# Mutating a Two-Helix Minibinder on an Acidic Protein Surface

## The target and its site

The target was a DUF5666 domain-containing protein from a member of the Myxococcota, the DUF label marking a domain of unknown function. The binder was a minibinder of 87 residues. The structures and the binding outcomes described here all came from a structure prediction model; none was measured in a laboratory.

Target sequence: MGRRMRLVAASSLGLGFGFGVALVPAVAQQEKAPQGEMEVTGPVTNLSGTCPSLQFTIATQQVTTDANTEFDDGTCDAIVNGLAVEVEGMVGSDGVLAAEEVDLKVD

Starting binder sequence: SLRRKLRRLKREAAIKKRQFKRKLRRFIRQQLLPAQAAAQAGTATAQQRARFQQLQARKARMIARFKVKFRPYRRQIRQVRQQIAQQ

Here is the predicted structure of the unmutated complex.
């Protein structure tokens, strides 16, 4: 892809929505990874942050929570390293799972 | 309004989730756990082990089926939140 930087009318508003096919991720034309939905279950590790905004890992999946995250079968404050949880949410382009729901598995 | 729609969606989703969790816990307590105990006994028969496996598969299907039915609630709630954030 050449980069042609011509300081001329920069309609760089790149509107190339396009249509890729076997391309990698195209950023814009993703044909829409509308399903960035993900679910992961396992013990919490590397917990940090302050409720309701936590960060932690389950296996190799980084997870974050926020004020919109629903906590089931427990509260955000009950989350500690080692606790088994099930997390459902959306994975962003950075690979981080933004939790929409965290179900605490105290059983 | 969008906020009223969000509250309604969340309430409906919570009711559905509680109903399913109650049904699932009752199935586990009344059917799955007794079958597990029978299958793990030293005198367990092949029929008892097969029963336990069948109930495990049924549990998995109940959960999978619920997740499919529940996914639209999560998607709608996400959509409404995005619309609110764009205001």
């Amino acid at each position: 892809m050449g980069r042609r930087m011509r300081l001329v009318a920069a309609s760089s508003l790149g509107l190339g929505f396009g249509f890729g096919v076997a391309l990698v991720p195209a950023v814009a034309q993703q044909e829409k990874a509308p399903q960035g939905e993900m679910e992961v279950t396992g013990p919490v590790t590397n917990l940090s942050g302050t409720c309701p905004s936590l960060q932690f890992t389950i296996a190799t999946q980084q997870v974050t929570t926020d004020a919109n995250t629903e906590f089931d079968d427990g509260t955000c404050d009950a989350i500690v390293n080692g606790l088994a949880v099930e997390v459902e949410g959306m994975v962003g382009s950075d690979g981080v799972l933004a939790a929409e729901e965290v179900d605490l598995k105290v059983d | 309004s969008l906020r009223r729609k969000l509250r309604r969606l969340k309430r409906e989703a919570a009711i559905k989730k509680r109903q399913f969790k109650r049904k699932l816990r009752r199935f586990i307590r009344q059917q799955l756990l007794p079958a597990q105990a029978a299958a793990q006994a030293g005198t367990a028969t092949a029929q008892q082990r097969a029963r336990f496996q069948q109930l495990q598969a049924r549990k998995a299907r109940m959960i999978a089926r619920f997740k499919v039915k529940f996914r639209p609630y999560r998607r709608q709630i996400r959509q409404v939140r995005q619309q609110i954030a764009q205001q």

The site on the target was strongly acidic. Its strands presented Glu37, Glu39, Glu70, Asp72, Glu86, Glu88, Glu100, Glu101 and Asp103, with Gly89 and Met90 among them, and its loops added Asn68, Asp73, Lys105 and Asp107. The starting binder met this surface with basic side chains from two helices. On helix 1, Lys17 formed salt bridges with target Glu70, Asp72 and Glu101, and Lys21 with Asp73 and Asp103. On helix 2, Lys67 paired with Glu39 and Glu86, Arg74 with Glu88 and Glu100, Arg75 with Glu37, and Arg78 with Glu37 and Glu100, while Arg81 hydrogen-bonded to the backbone of Asn68.

Each mutant below was compared with the parent, meaning the best design found up to that point.

## 1. R75N

The mutation R75N, on helix 2, was predicted to destabilize the complex, so the starting design remained the parent. Arg75 had formed a salt bridge with target Glu37, lain against it, and hydrogen-bonded to Gln35. With Asn75 the model no longer settled on a reliable placement of the binder. A likely reason is that asparagine is short and neutral, and could not replace the charge pairing with Glu37.

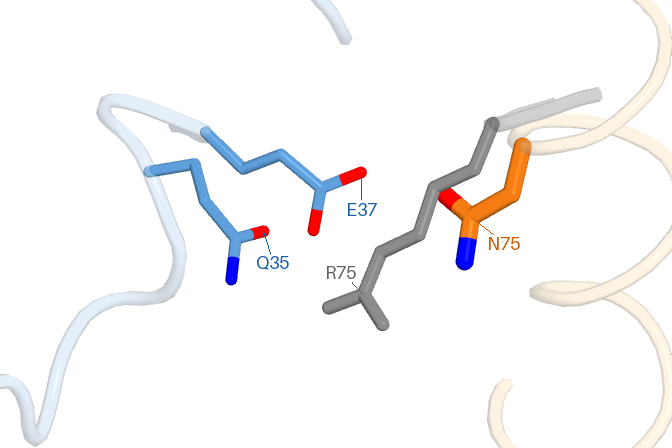
Close-up of R75N, with the old side chain in gray, the new one in orange, and target residues Gln35 and Glu37 in blue. Only one of the repeated predictions is pictured each time, with dashes for its possible hydrogen bonds; the discussion ignores those that don't recur across predictions.

## 2. F70G

The mutation F70G, also on helix 2, gave a mutant expected to be a weaker binder than the parent, which was kept. Phe70 had only grazed target Glu101, so little direct contact was at stake, yet the model could not place the glycine mutant with confidence. Glycine has no side chain and tends to loosen a helix, which may have contributed, though the contacts themselves do not show it.

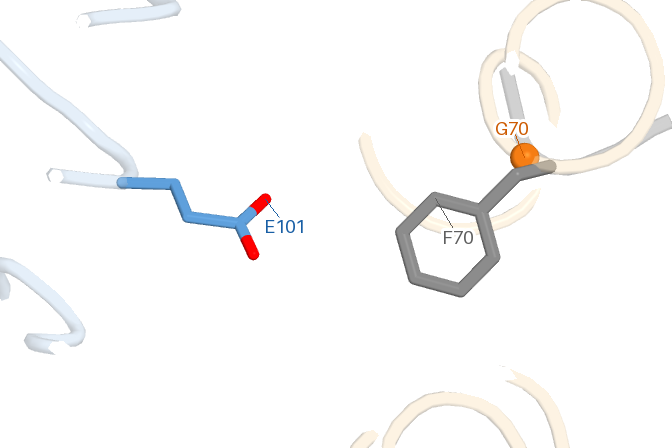
Close-up of F70G, with target residue Glu101.

## 3. F70N

The mutation F70N tested a polar side chain at the same position, and it was predicted to stabilize the complex. This mutant became the new parent. Where Phe70 had made only marginal contact with target Glu101, Asn70 formed a hydrogen bond to it, and the neighboring Arg74 now also lay against Glu101. The inference is that a neutral, polar amide suits an acidic neighbor better than an aromatic ring, which cannot offer such a bond, or a glycine, which has nothing to offer.

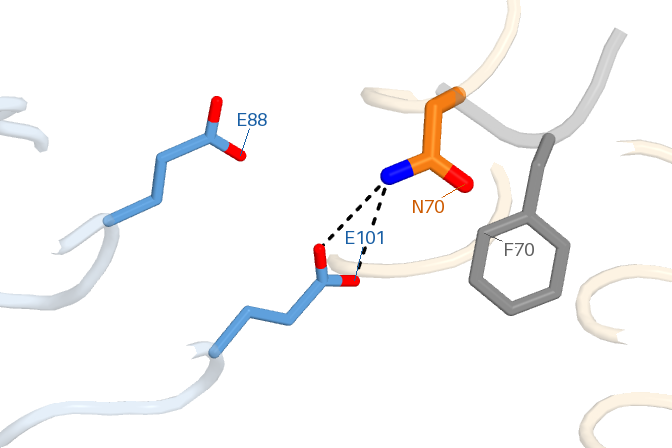
Close-up of F70N, with target residues Glu88 and Glu101.

## 4. R75Q

The mutation R75Q returned to the arginine facing Glu37, and the mutant was expected to be a weaker binder; the parent stayed in place. Arg75 had packed against target Glu37 and paired with its charge, whereas Gln75 made only slight contact with it. Elsewhere, Lys17 gained a salt bridge with Asp103 and Arg74 lost its packing on Glu101. Glutamine is longer than asparagine but equally neutral, so the missing positive charge is the simplest explanation for both results.

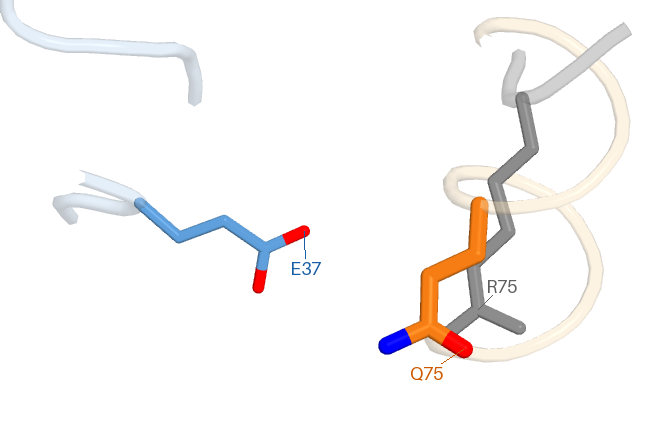
Close-up of R75Q, with target residue Glu37.

## 5. K17G and R81W

This mutant carried two mutations, K17G on helix 1 and R81W near the end of helix 2. Together they were predicted to destabilize the complex, and the parent was retained. Lys17 had formed salt bridges with target Asp72 and Glu101, and Arg81 had packed on Asn68 and hydrogen-bonded to its backbone. Neither Gly17 nor Trp81 kept a lasting contact, and the binder adopted a different pose. Losing a positive charge at each position probably hurt, but the two effects cannot be separated.

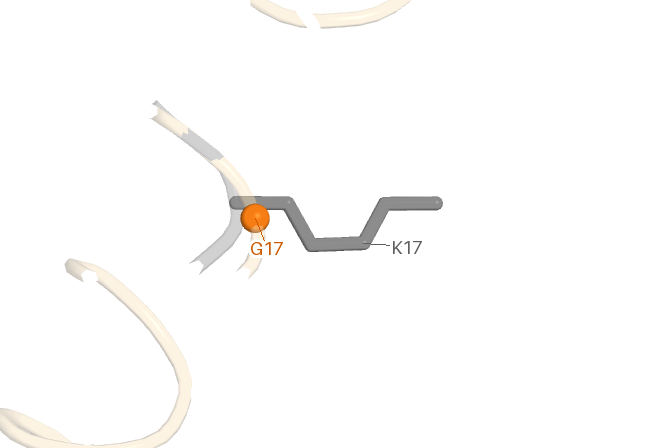
Close-up of K17G, with the old binder laid onto the new pose and no target residue close enough to be drawn.

## 6. P72L

The mutation P72L, on helix 2, was predicted to stabilize the complex, and the mutant became the parent for what followed. Neither Pro72 nor Leu72 held a steady contact with the target. The binder's pose did shift, and nearby Arg71 came to rest against target Glu37. That is a small change, and the contacts do not fully explain the gain; any benefit of leucine here would have to be indirect.

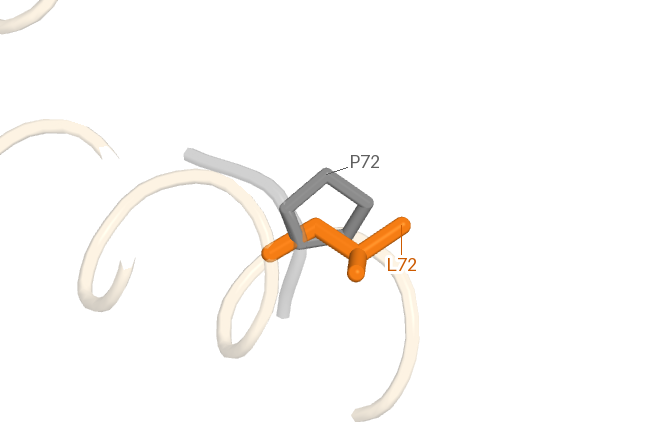
Close-up of P72L, with the old binder laid onto the new pose and no target residue close enough to be drawn.

## 7. K21R

The mutation K21R exchanged one basic residue on helix 1 for another, and the mutant was expected to be a weaker binder than the parent, which was kept. Lys21 had formed salt bridges with both Asp73 and Asp103 of the target; Arg21 kept the first and lost the second. The pose shifted, and a salt bridge to Glu70 passed from Lys10 to Lys17. Since the charge was unchanged, the bulkier arginine head group may simply have fitted less well between the two aspartates.

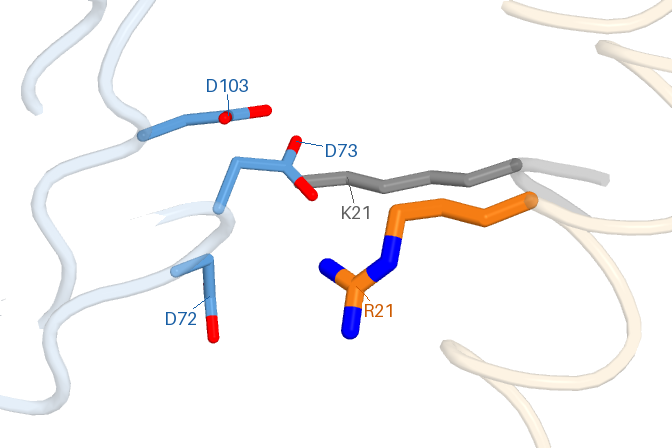
Close-up of K21R, with target residues Asp72, Asp73 and Asp103.

## 8. R78Y

The mutation R78Y placed an aromatic residue in the middle of the helix 2 interface and was predicted to destabilize the complex strongly. The parent was unchanged. Arg78 had bridged target Glu37 and Glu100 and packed on Met90. With Tyr78 no dependable pose emerged. Tyrosine might still have covered Met90, but it carries no positive charge for the two glutamates, which plausibly accounts for the loss.

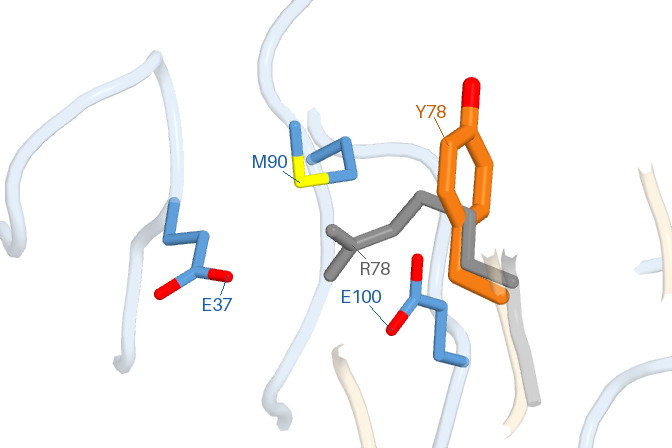
Close-up of R78Y, with target residues Glu37, Met90 and Glu100.

## 9. R78K

The mutation R78K kept the positive charge at this position, yet the mutant was expected to be a much weaker binder, and the parent stood. The contacts at risk were the same: salt bridges to target Glu37 and Glu100, and packing on Met90. Again the model found no placement it could trust. Charge alone therefore did not suffice here. Arginine's larger head group, with more hydrogen-bonding capacity, may be what allowed it to serve two glutamates at once.

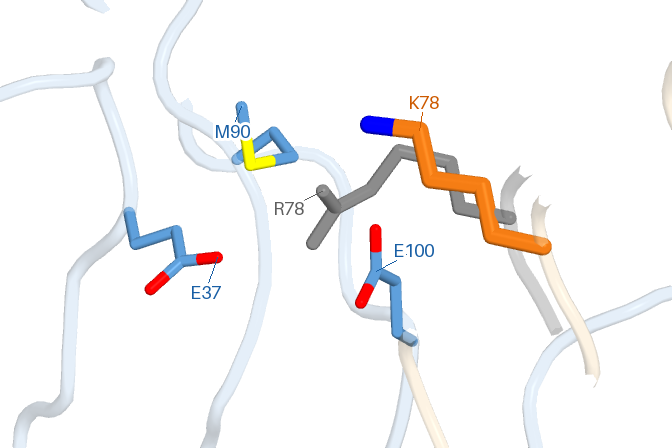
Close-up of R78K, with target residues Glu37, Met90 and Glu100.

## 10. Q48D

The mutation Q48D, near the start of helix 2, left predicted binding essentially unchanged, and the parent was carried on. Neither Gln48 nor Asp48 had a steady contact with the target. An acidic residue might be expected to suffer against so acidic a surface, but this position seems to lie too far from the interface for its charge to matter much.

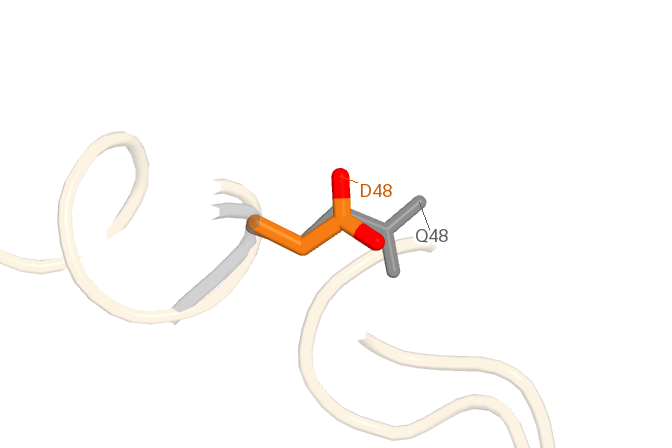
Close-up of Q48D, with the old binder laid onto the new pose and no target residue close enough to be drawn.

## 11. R74Y

The mutation R74Y, on helix 2, was predicted to destabilize the complex severely, so the parent remained. Arg74 had formed salt bridges with target Glu88 and Glu100 and packed on Glu101, placing one positive charge among three negative ones. With Tyr74 the model gave no reliable pose. The probable reason is that a neutral ring left this cluster of glutamates without its partner.

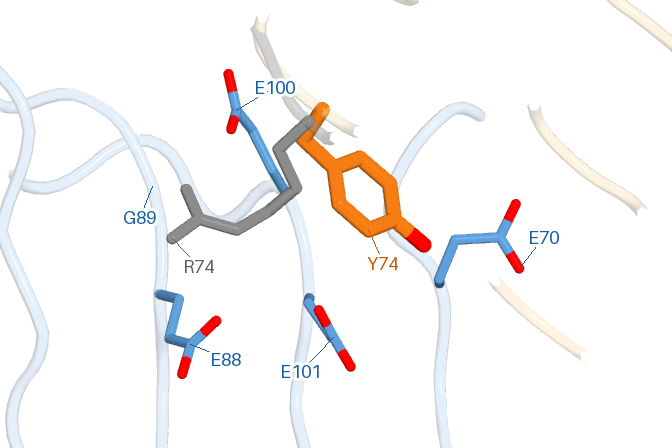
Close-up of R74Y, laid onto the earlier design's pose, with target residues Glu70, Glu88, Gly89, Glu100 and Glu101.

## 12. N70D

The mutation N70D altered the asparagine introduced earlier, and the mutant was expected to be a far weaker binder. The parent kept Asn70, whose side chain hydrogen-bonded to target Glu101. Aspartate is almost the same size but negatively charged, and with it the confident pose disappeared. Repulsion between Asp70 and the acidic surface around Glu101 is the likely cause.

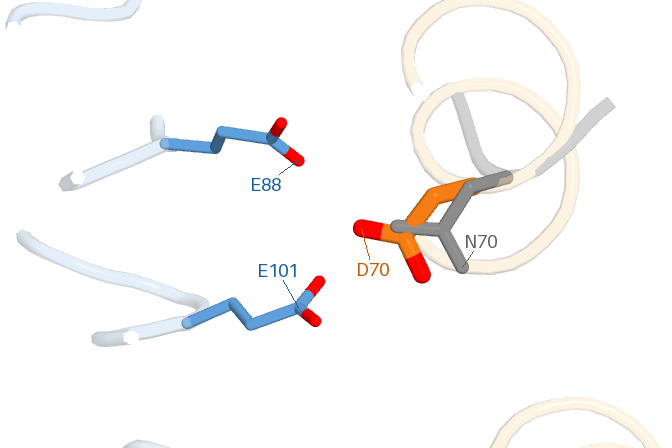
Close-up of N70D, laid onto the earlier design's pose, with target residues Glu88 and Glu101.

## 13. R78F

The mutation R78F was predicted to destabilize the complex strongly, and the parent was retained. Arg78's salt bridges with target Glu37 and Glu100 and its packing on Met90 were all at stake, and no trustworthy pose replaced them. Phenylalanine, like tyrosine, is aromatic and uncharged. Whatever affinity it might have had for Met90, it could not be expected to satisfy the two glutamates.

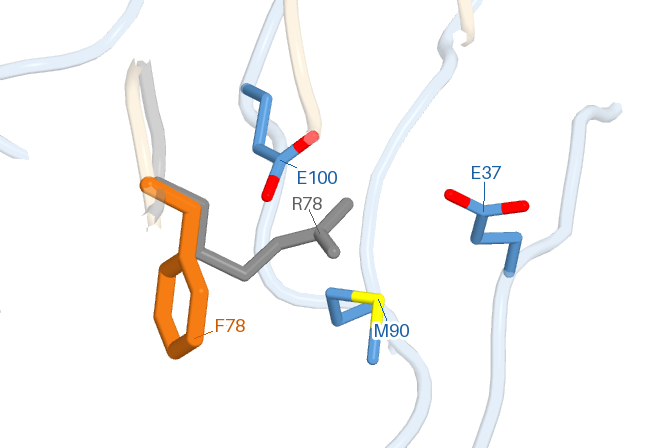
Close-up of R78F, laid onto the earlier design's pose, with target residues Glu37, Met90 and Glu100.

## 14. K5R and A13K

This mutant combined K5R and A13K, both on helix 1. The pair was predicted to stabilize the complex, and the double mutant became the new parent. Residue 5 had no steady target contact before or after. Ala13 had none either, but Lys13 formed salt bridges with target Glu70 and Glu101. The pose shifted, Lys17 gained a salt bridge with Asp103, and Lys10 lost its own with Glu70. A new positive charge facing two glutamates is a reasonable explanation, although the mutations were not tested apart.

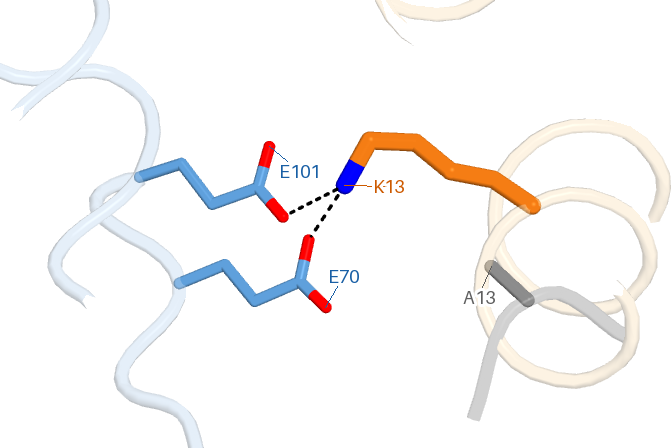
Close-up of A13K, with target residues Glu70 and Glu101.

## 15. R75M and R81S

This mutant joined R75M to R81S, both on helix 2, and was expected to be a weaker binder than the parent, which was kept. Arg75 had packed on and paired with target Glu37; Met75 scarcely met it. Arg81 had packed on Asn68, and Ser81 held nothing steadily. Arg74 picked up a salt bridge with Glu37 as the pose shifted, evidently without making up the difference. The loss of two positive charges fits the result, but the share of each is unknown.

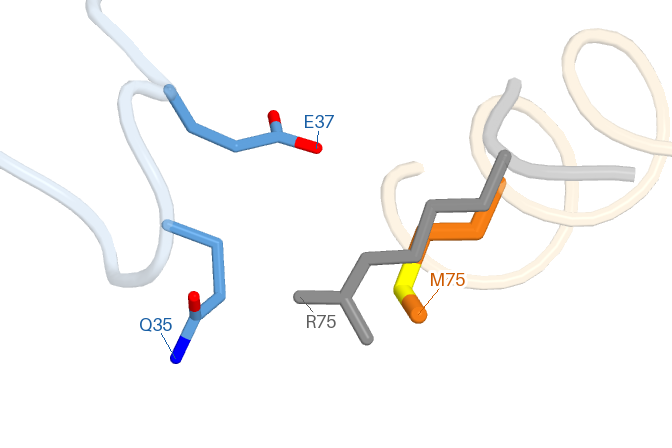
Close-up of R75M, with target residues Gln35 and Glu37.

## 16. K21Y

The mutation K21Y, on helix 1, was predicted to destabilize the complex strongly, leaving the parent in place. Lys21 had formed salt bridges with target Asp73 and Asp103, and Tyr21 made no lasting contact at all. In the shifted pose, Arg71 gained a salt bridge with Glu37, while Arg74 lost its packing on Glu100. An uncharged ring probably had little to offer the two aspartates.

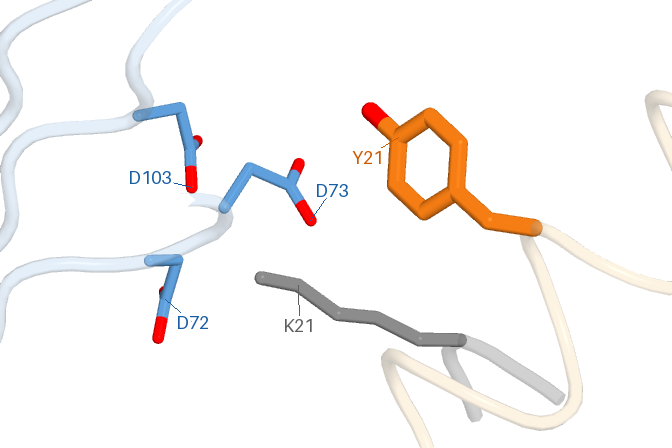
Close-up of K21Y, with target residues Asp72, Asp73 and Asp103.

## 17. R74Q

The mutation R74Q gave a mutant expected to be a far weaker binder, and the parent was kept. Arg74 had held salt bridges with target Glu100 and Glu101 and packed on Glu100. Gln74 only brushed against both, and the pose shifted. Glutamine is polar and fairly long, so the missing charge is again the most economical explanation, as it was for tyrosine at this position.

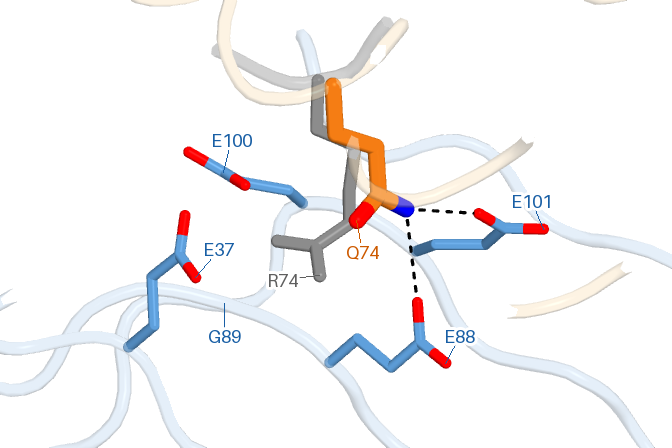
Close-up of R74Q, with target residues Glu37, Glu88, Gly89, Glu100 and Glu101.

## 18. K21L and R75T

This mutant carried K21L on helix 1 and R75T on helix 2. The combination was predicted to destabilize the complex severely, and the parent went forward unchanged. Lys21's salt bridges with target Asp73 and Asp103 vanished, Leu21 touching nothing steadily, and Thr75 kept only a faint contact with Glu37. Arg74 gained a salt bridge with Glu37, but Lys17 lost its packing on Asp72. Two charged contacts were replaced by neutral side chains, and their separate costs cannot be told.

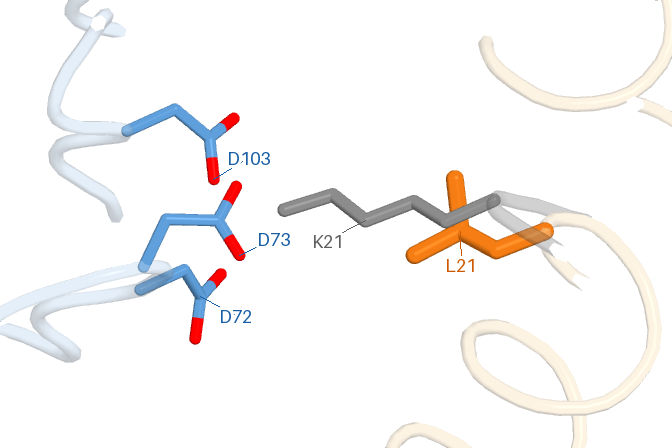
Close-up of K21L, with target residues Asp72, Asp73 and Asp103.

## 19. K69P

The mutation K69P, on helix 2, was predicted to stabilize the complex, and the mutant replaced its parent. Neither Lys69 nor Pro69 had a steady contact with the target. Elsewhere, Lys59 gained a hydrogen bond to the backbone of target Asp107, while Arg74 lost its packing on Glu100. These modest changes do not clearly explain the improvement.

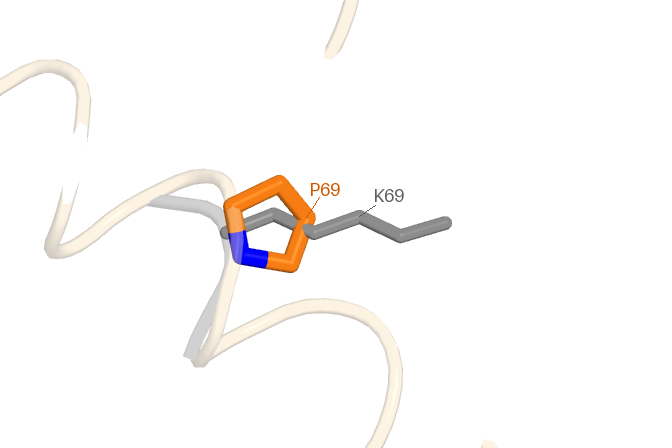
Close-up of K69P, with the old binder laid onto the new pose and no target residue close enough to be drawn.

## The final design

The K69P mutant was the best design overall. It carried F70N, P72L, K5R, A13K and K69P, and was expected to be a far stronger binder than the starting design.

Final binder sequence: SLRRRLRRLKREKAIKKRQFKRKLRRFIRQQLLPAQAAAQAGTATAQQRARFQQLQARKARMIARFKVPNRLYRRQIRQVRQQIAQQ

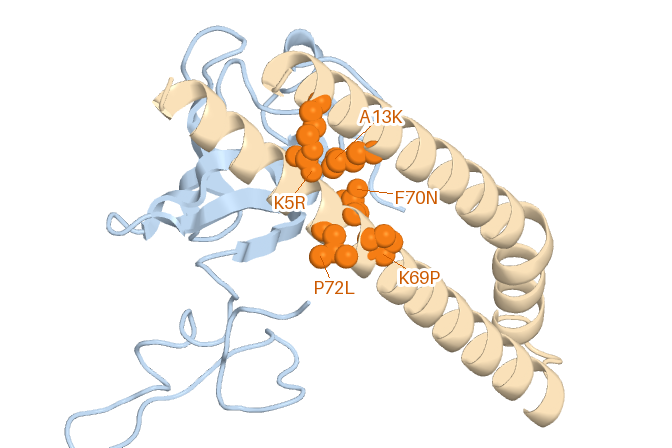
The whole final complex, with the target in pale blue, the binder in pale orange, and the side chains that differ from the start as orange spheres.

## What this target wants from a binder

The predictions favor a binder that meets this acidic surface with well-placed positive charge. On helix 2, position 75 called for arginine against target Glu37: asparagine and glutamine were each predicted to be worse, as were methionine and threonine in combination with other mutations. Position 74 also needed arginine, which in the final model paired with Glu88, Glu100 and Glu101. Position 78 was the most exacting, since even lysine failed to replace the arginine between Glu37 and Glu100.

On helix 1, position 21 favored lysine over arginine and tyrosine, and leucine fared badly alongside R75T. In the final model Lys21 reached Asp103 and Asp107, and Arg25 paired with Asp73 and Asp107. Lys13 and Lys17 served the acids around Glu101, though Lys13 arrived together with K5R, and Lys17 was removed only together with Arg81. Lys67, paired with Glu39, Glu86 and Glu88, was never mutated, so its importance is inferred from its contacts alone.

Position 70 wanted something different: a small, neutral, polar side chain. Asparagine, hydrogen-bonded to Glu101, was preferred to phenylalanine, glycine and aspartate.

The predictions advise against placing neutral or aromatic residues where arginine or lysine meets the target's acids, and against adding negative charge at the interface; away from it, as at position 48, an acid appeared harmless. They also caution against treating arginine and lysine as interchangeable. Finally, P72L and K69P improved the predictions without direct contacts, one removing a proline and the other adding one, so they support no general rule about proline in this helix.